How does a small helical protein hold on to a surface where exposed leucines and alanines lie among charged side chains and open loop backbone? It has to cover the nonpolar patches while compensating polar groups for the water they lose. That was the problem posed by this site on the fructose-2,6-bisphosphatase TIGAR from Thoracicalcarea.

Here was the target: MASNPTKTGINPLQKPSSVSRPTPVMAVSFYVRLVRHGETDANVRRVVESHTPTPLNEVGRRQADALGAAWRAEGVSFHRVLSSDTTRAMETCQRALAAAGRPAPQPQPEPMLRERDVGQMAGLTYDEARRRWGDSQEADHCPAGSELPAAARLRAGRFFDRLVDELAAEGCDGAEVAVFSHAGLLHFLLQQLQQQHRLQLSAALLPAGELHFCHNTGQTRLHVRRGSDGELAISCEFLHRDDHLTGDLAPTVYLMPSLGKIPRDSVGVDKPFEECMAGDA

And here was the starting binder, 91 residues long: MKEEKRKEFRKIFEQAAKKVAKEFAKADGDDLDKLFEYLNSVLKDAVNKVIDLFGDKEDDEEFDKEIHEPYKEIMYEFIKKIEEAEEERRR

In silico complex, binder last:
């Protein structure tokens, strides 16, 4: 028996009043690239950023330029470009597109792509925040008034569904879209798509069997298809790819939710995960 | 925290939950983004009111917990309703 909760008195939402007469569903396909912004000084100092308007540092600008150079070499053209409206995401977007050197649509600022609002955690180091509120992405303790992980996942999923609907309505079969956002939000989005059974990440994409966090300017390419039944099927063509970062920019670790830092050279093509060093502090 | 302050605290969150429930009852499910934004706004305002009235006390950790539980409880209940409406729309 469903009833109003005693504490809130909340009734179920009314069903939509719109006429839901089915329209013939056409199969469409398009591609979405999810990109994390470039490095900031807060990233280097291990300071929680959230909504703070931190700019890219010099390394972050070089990372964005390298991403654009890789896109130039690939010859990719974007149908739409959307970006979190934070300074660091917009700057990454603008620099990468400039370095790509091809005509691109004007980036659309998108507040729904902002990092999770972590309230009082912003401005603290990760160690300080961990001492107060823990270090689990699934932990339900966070500053009062901050955006709960479930709320961030819902926001990310709603942005994605809206984007898919808009692209499908435009009839843009084969289009490529760029989406610039943040490590936390992109992680939540991928989790949401997996939990909804719309995306399956093969074991070959997971360096230690777990979805890792995207490195600065890392990119994920999703192939989004809507079948005649109206269901989305999403495949991941590459996950958190960052091989455009070479030399002194090259990442040396994967950052894992459960395992922390794992050296990349210990998770190579012919190295089983069990050979990785445990207990990097 | 004194019992009379705890009572006032609970009223602030109860009023916030009632405001959100009233708006959810009126809503056309076609605009779930607006409902979600409204939910966040109202609860953030409630938290700010409680912090303004009771914040900067020597028992910060217990204070955070007392705010966090009702905030989380209300937020998760409404998120669940939005998720249910989304599943129904997807068919």
């Amino acid at each position: 028996m469903a009833s109003n909760p005693t504490k809130t008195g909340i009734n179920p939402l009314q069903k939509p009043s719109s006429v839901s007469r089915p329209t013939p569903v056409m199969a469409v396909s398009f591609y979405v690239r999810l990109v994390r912004h470039g490095e900031t000084d807060a990233n280097v100092r291990r300071v929680v950023e959230s909504h703070t308007p931190t700019p890219l540092n010099e390394v972050g600008r070089r990372q964005a330029d390298a991403l654009g150079a890789a896109w130039r070499a690939e010859g990719v053209s974007f149908h739409r470009v959307l970006s979190s409206d934070t300074t660091r995401a917009m700057e990454t977007c603008q620099r990468a597109l400039a370095a790509a050197g091809r005509p691109a649509p004007q980036p659309q600022p998108e507040p729904m792509l902002r990092e999770r609002d972590v309230g009082q955690m912003a401005g603290l180091t990760y160690d300080e925040a961990r001492r107060r509120w823990g270090d689990s992405q699934e932990a339900d303790h966070c500053p009062a008034g901050s955006e709960l992980p479930a709320a961030a996942r819902l926001r990310a999923g709603r942005f994605f569904d809206r984007l898919v609907d808009e692209l499908a309505a435009e009839g843009c079969d084969g289009a490529e879209v760029a989406v610039f956002s943040h490590a936390g939000l992109l992680h939540f989005l991928l989790q949401q798509l997996q939990q909804q059974h719309r995306l399956q990440l093969s074991a070959a994409l997971l360096p230690a069997g777990e979805l890792h966090f995207c490195h600065n300017t890392g990119q994920t390419r999703l192939h989004v298809r809507r079948g005649s039944d109206g269901e989305l099927a999403i495949s991941c063509e590459f996950l958190h790819r960052d091989d455009h970062l070479t030399g002194d920019l090259a990442p040396t670790v994967y950052l894992m939710p459960s395992l922390g830092k794992i050296p990349r050279d210990s998770v190579g093509v012919d190295k089983p995960f069990e050979e990785c060093m445990a207990g990097d502090a | 925290m004194k019992e009379e302050k705890r009572k006032e605290f609970r009223k602030i969150f109860e009023q916030a939950a009632k405001k959100v429930a009233k708006e959810f009852a009126k809503a056309d499910g076609d605009d779930l983004d607006k409902l979600f934004e409204y939910l966040n706004s109202v609860l953030k305002d409630a938290v700010n009111k409680v912090i303004d009235l009771f914040g900067d006390k020597e028992d910060d950790e217990e204070f955070d917990k007392e705010i966090h539980e009702p905030y989380k409880e209300i937020m998760y209940e409404f998120i669940k309703k939005i998720e249910e409406a989304e599943e129904e729309r997807r068919r």

All the structures and effects I describe came from a prediction model, and real binding may differ. Each trial changed the best design so far, which I'll call the reference.

## Trial 1: Position 67

After I to R at position 67, predicted binding was sharply reduced. The isoleucine, on the binder's third helix, had rested against the target's A144, and with arginine the model could no longer place the binder reliably. A long, charged side chain presumably fitted poorly against that small nonpolar residue.

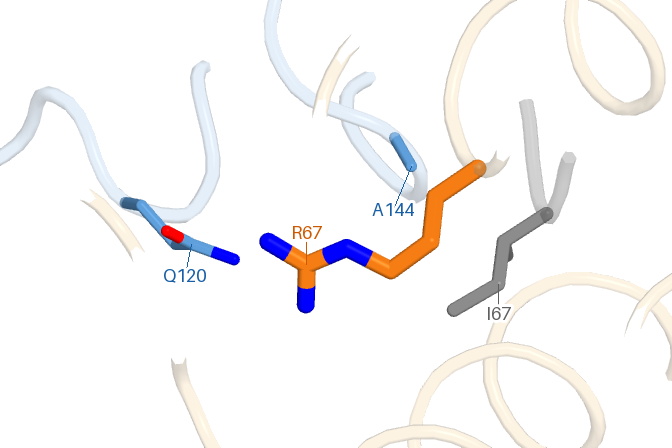
I to R at position 67 near target Q120 and A144, with the old side chain gray, the new one orange and target residues blue. The close-ups each come from a single predicted structure, whose polar contacts are dashed; the text counts only contacts that most of the models share.

## Trial 2: Positions 40 and 68

Our model estimated that N to Q at position 40, with H to D at position 68, boosted binding. On helix 2, Q40 only grazed target E147 and A151. On helix 3, H68 had hydrogen-bonded to the backbone of target D140 and C142; in the shifted pose, D68 lay against P143 and bonded to the backbone of A144. A carboxylate suits a backbone NH, which may explain the gain, though neither change was tested alone. Both entered the reference.

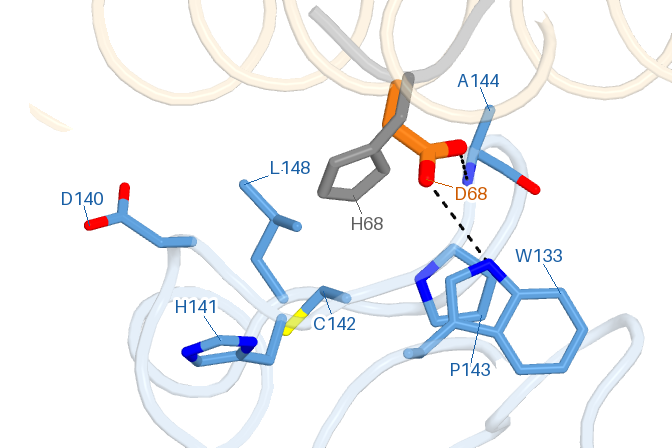
H to D at position 68 beside the target loop from D140 to A144.

## Trial 3: Positions 9, 58 and 83

With F to V at position 9, E to A at position 58 and E to W at position 83, modelled binding weakened. Position 9 had no lasting contact either way. Loop position 58 lost a backbone hydrogen bond to target R132, and on helix 3, position 83 left target L154 and merely brushed Q192 and Q195. Either loss could have mattered.

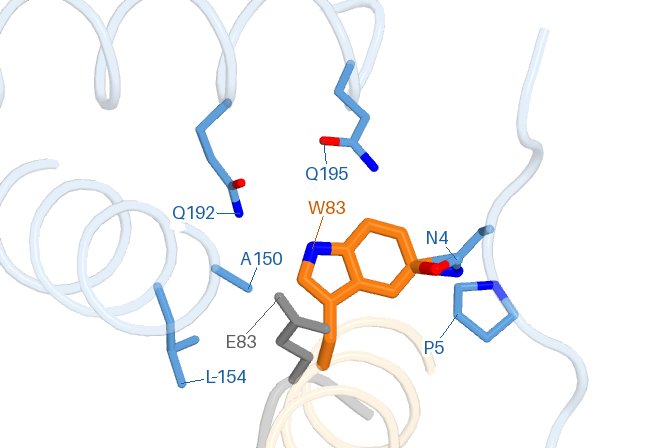
E to W at position 83, with target L154, Q192 and Q195.

## Trial 4: Position 72

The computed outcome of K to R at position 72 was no real change in binding. This helix 3 residue kept its hydrogen bond to the backbone of target D140 and added one to C142, but gave up contact with L148. The trade apparently came out even, and lysine stayed.

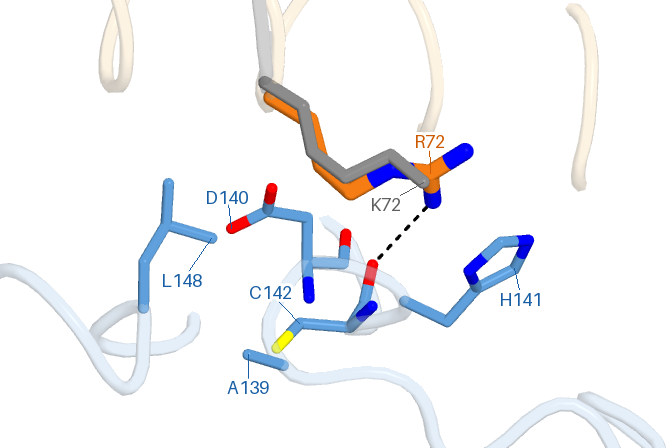
K to R at position 72, with target D140, H141, C142 and L148.

## Trial 5: Positions 66 and 76

When introduced into helix 3, E to L at position 66 and Y to L at position 76 had essentially no effect on predicted binding. Position 66 never settled against the target, and leucine at 76 met target L148 as tyrosine had, suggesting that the ring was dispensable. Neither change was kept.

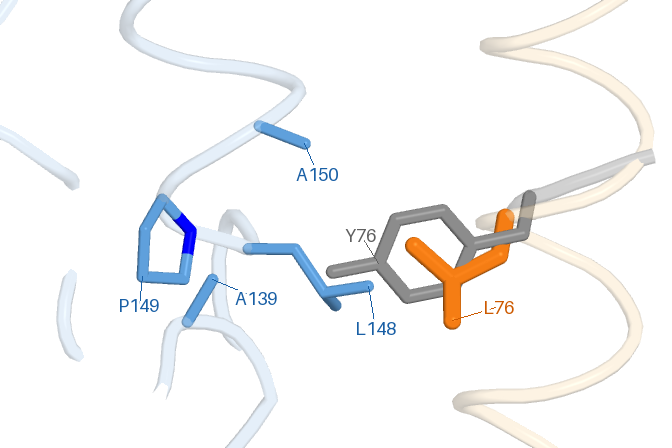
Y to L at position 76 near target L148 and A150.

## Trial 6: Positions 10 and 74

R to K at position 10 and I to V at position 74 were expected to make the binder neither tighter nor looser than the reference. These conservative changes, on helices 1 and 3, had no stable target partners before or after. The pose shifted and binder E86 paired with target R158, but the reference stood.

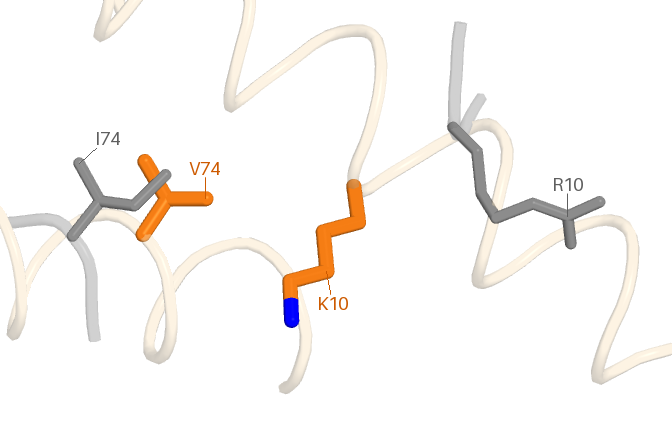
R to K at position 10 and I to V at position 74, with the old binder overlaid on the new pose and no target residue near enough to draw.

## Trial 7: Position 64

Binding after D to S at position 64 was predicted to be about the same. The aspartate on helix 3 had formed a salt bridge with target R132, whereas serine just skimmed W133. Perhaps the bridge earned little beyond the cost of taking both charges from water. The reference kept D64.

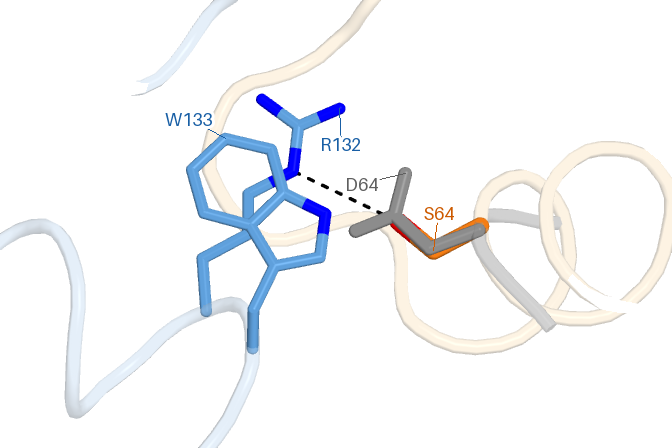
D to S at position 64, with target R132 and W133.

## Trial 8: Positions 10 and 77

Our model estimated that R to K at position 10, now with E to K at position 77, left binding much as it was. Neither position held a consistent target contact, which probably explains why even a charge reversal on helix 3 was tolerated. Both changes were set aside.

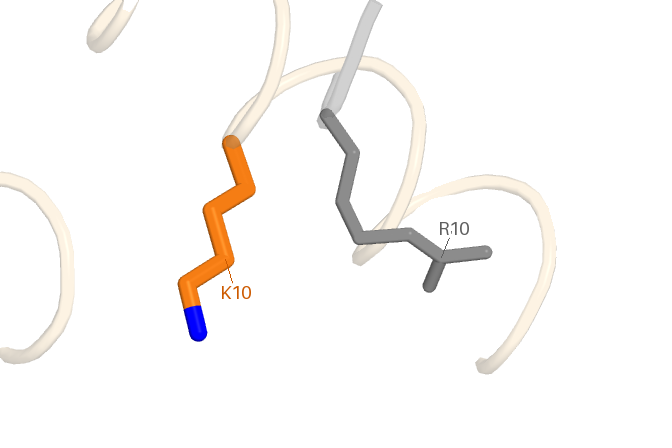
R to K at position 10, with the old binder overlaid on the new pose and no target residue within drawing range.

## Trial 9: Position 9

With F to N at position 9, computed binding held steady. Neither the aromatic ring nor the small amide engaged the target persistently from this spot on helix 1, and the reference remained.

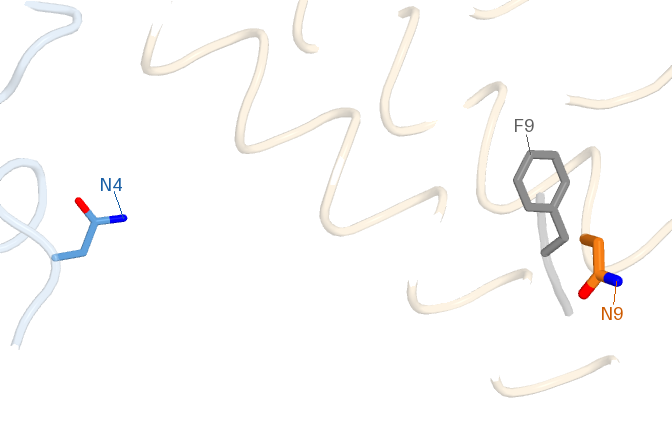
F to N at position 9, with target N4.

## Trial 10: Positions 18, 25 and 86

The outcome of K to N at position 18, A to N at position 25 and E to D at position 86 was a predicted gain in binding. On helix 1, two previously idle positions now hydrogen-bonded to target backbone, 18 at N11 and 25 at Q14, a job amides do well. On helix 3, the shorter D86 formed a salt bridge with target R158, which glutamate had scarcely reached. The pose also moved, so I can't single out a cause. All three were carried forward.

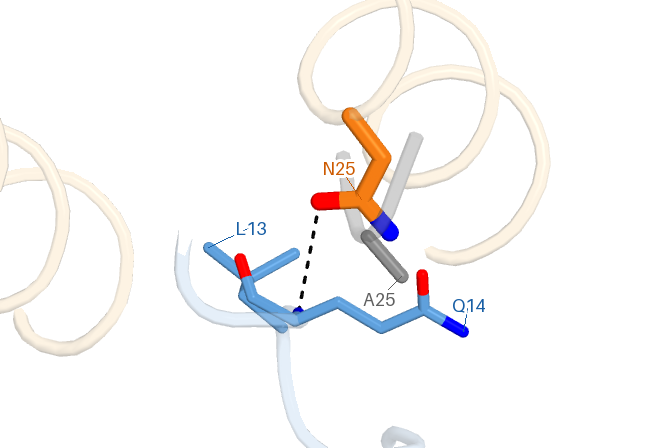
A to N at position 25 near target L13 and Q14, with the old binder overlaid on the new pose.

## Trial 11: Positions 81, 83 and 91

Introduced together, K to H at position 81, E to K at position 83 and R to I at position 91 impaired modelled binding. On helix 3, H81 extended its contact from target L13 through P16, while position 83 still only grazed L154. Terminal position 91 stayed free. Elsewhere, contacts with target I10 and A150 were lost and others gained, leaving no clear explanation.

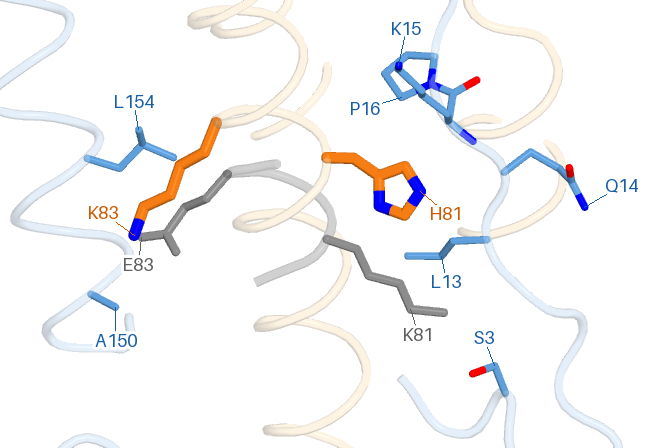
K to H at position 81 and E to K at position 83, with target L13 through P16 and L154.

## Trial 12: Positions 17, 33 and 35

A to Y at position 17, D to A at position 33 and L to D at position 35 were expected to make a looser binder than the reference. On helix 1, Y17 kept touching target I10 and added a hydrogen bond to the backbone of N11. On helix 2, A33 lost a faint contact with target M112, and position 35 had no regular partner. Replacing its leucine with a charge may have disturbed the binder's own packing, but that change wasn't isolated.

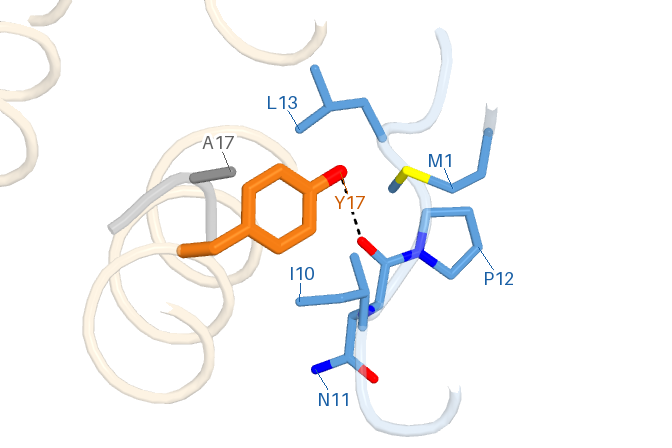
A to Y at position 17 near target I10 and N11, with the old binder overlaid on the new pose.

## Trial 13: Position 36

After F to L at position 36, predicted binding improved. The phenylalanine on helix 2 had made only glancing contact with target A151, whereas leucine settled against L154 and R155. Binder D86 also gained packing against target L154 and R158, although binder N18 lost its hydrogen bond. The smaller, branched side chain probably fitted this target helix better than a rigid ring. This design became the reference.

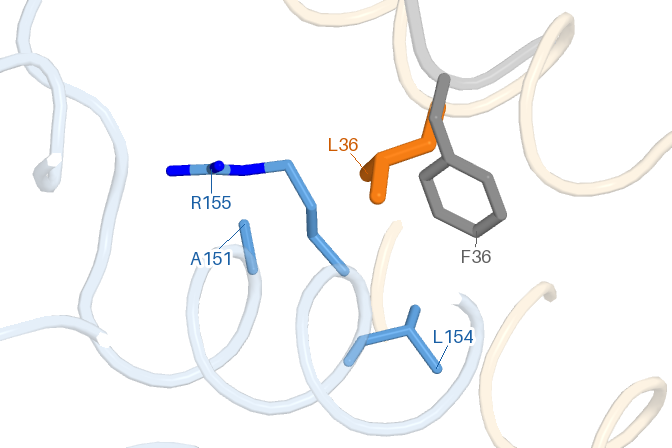
F to L at position 36 near target A151, L154 and R155, with the old binder overlaid on the new pose.

## Trial 14: Positions 47, 51 and 76

Our model estimated that V to Q at position 47, I to L at position 51 and Y to R at position 76 greatly diminished binding. On helix 2, V47 had covered target A144 and G145; glutamine hardly reached G145, and position 51 lost its light touch on Q120. Binder R76 gained a salt bridge with target D140, but the pose shifted, and binder D64, I67 and D68 all lost contacts. I suspect the polar glutamine unsettled the fit around that loop, though the other changes could share the blame.

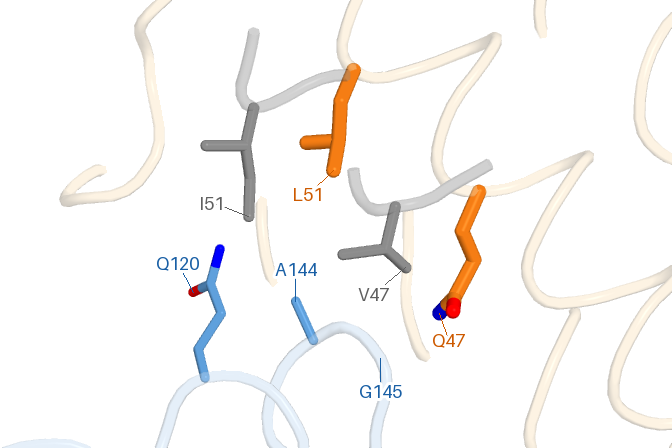
V to Q at position 47 and I to L at position 51, with target Q120, A144 and G145.

## Trial 15: Position 33

With D to E at position 33, modelled binding stayed level. The longer acid on helix 2 preserved the salt bridge with target R158 and reached M112, while binder D86 lost its packing against R158. Either acid seemed to serve, and aspartate stayed.

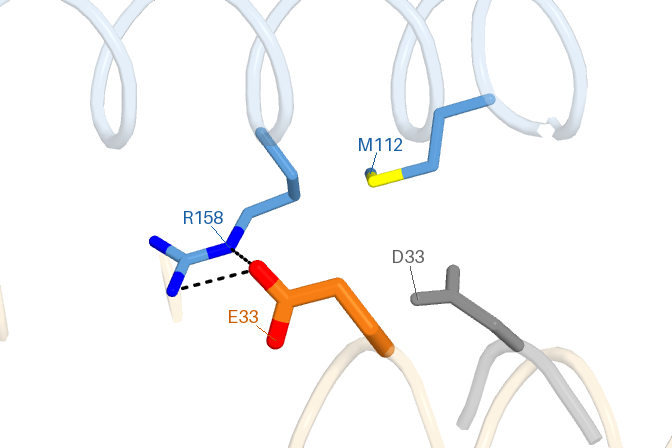
D to E at position 33, with target M112 and R158.

## Trial 16: Positions 64 and 79

The outcome of D to Q at position 64 and I to V at position 79 was no appreciable change in predicted binding. On helix 3, Q64 exchanged the bridge to target R132 for contact with W133, again suggesting that the bridge was optional. V79 met target L148, A150 and A151, as isoleucine had. Neither change was adopted.

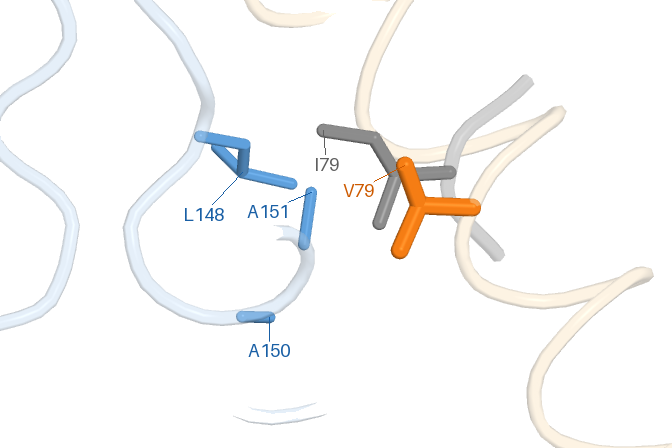
I to V at position 79, with target L148, A150 and A151.

## What the target asked for

The best design came from trial 13, with a confidently modelled interface and far better predicted binding than the start. It carried N18, N25, L36, Q40, D68 and D86.

Here was its sequence: MKEEKRKEFRKIFEQAANKVAKEFNKADGDDLDKLLEYLQSVLKDAVNKVIDLFGDKEDDEEFDKEIDEPYKEIMYEFIKKIEEADEERRR

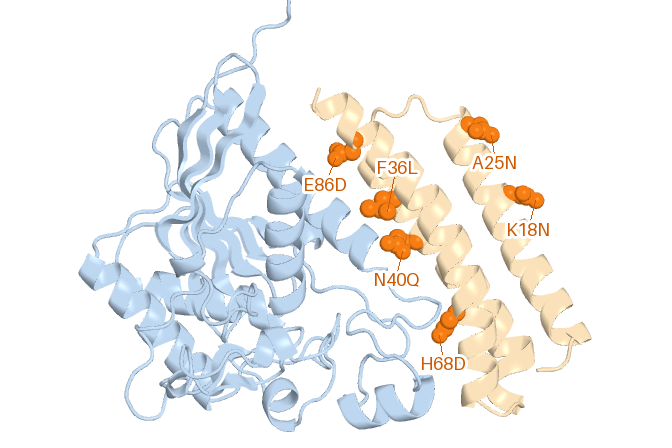
The final complex, with the target pale blue, the binder pale orange and side chains that differ from the start as orange spheres.

So what did the predictions favor? Binder helices 2 and 3 carried the interface. At the target loop from P143 to S146, the preferred binder offered nonpolar V47 and I67, with D68 and Y71 hydrogen-bonding to backbone. Along target L148 to R155, it offered nonpolar M75, I79 and I82, and leucine over phenylalanine at 36, the only gain traced to a single change. Acids at binder positions 33 and 86 met target R158, and binder K44 paired with target D117.

Binder positions 64, 72 and 79 tolerated the alternatives tried. The predictions argued against arginine at 67 and, less directly, against glutamine at 47, a charge at 35, and tryptophan or lysine at 83. Above all, they favored keeping a compact, nonpolar fit around the target's A144, with polar groups placed where backbone or an opposite charge could meet them.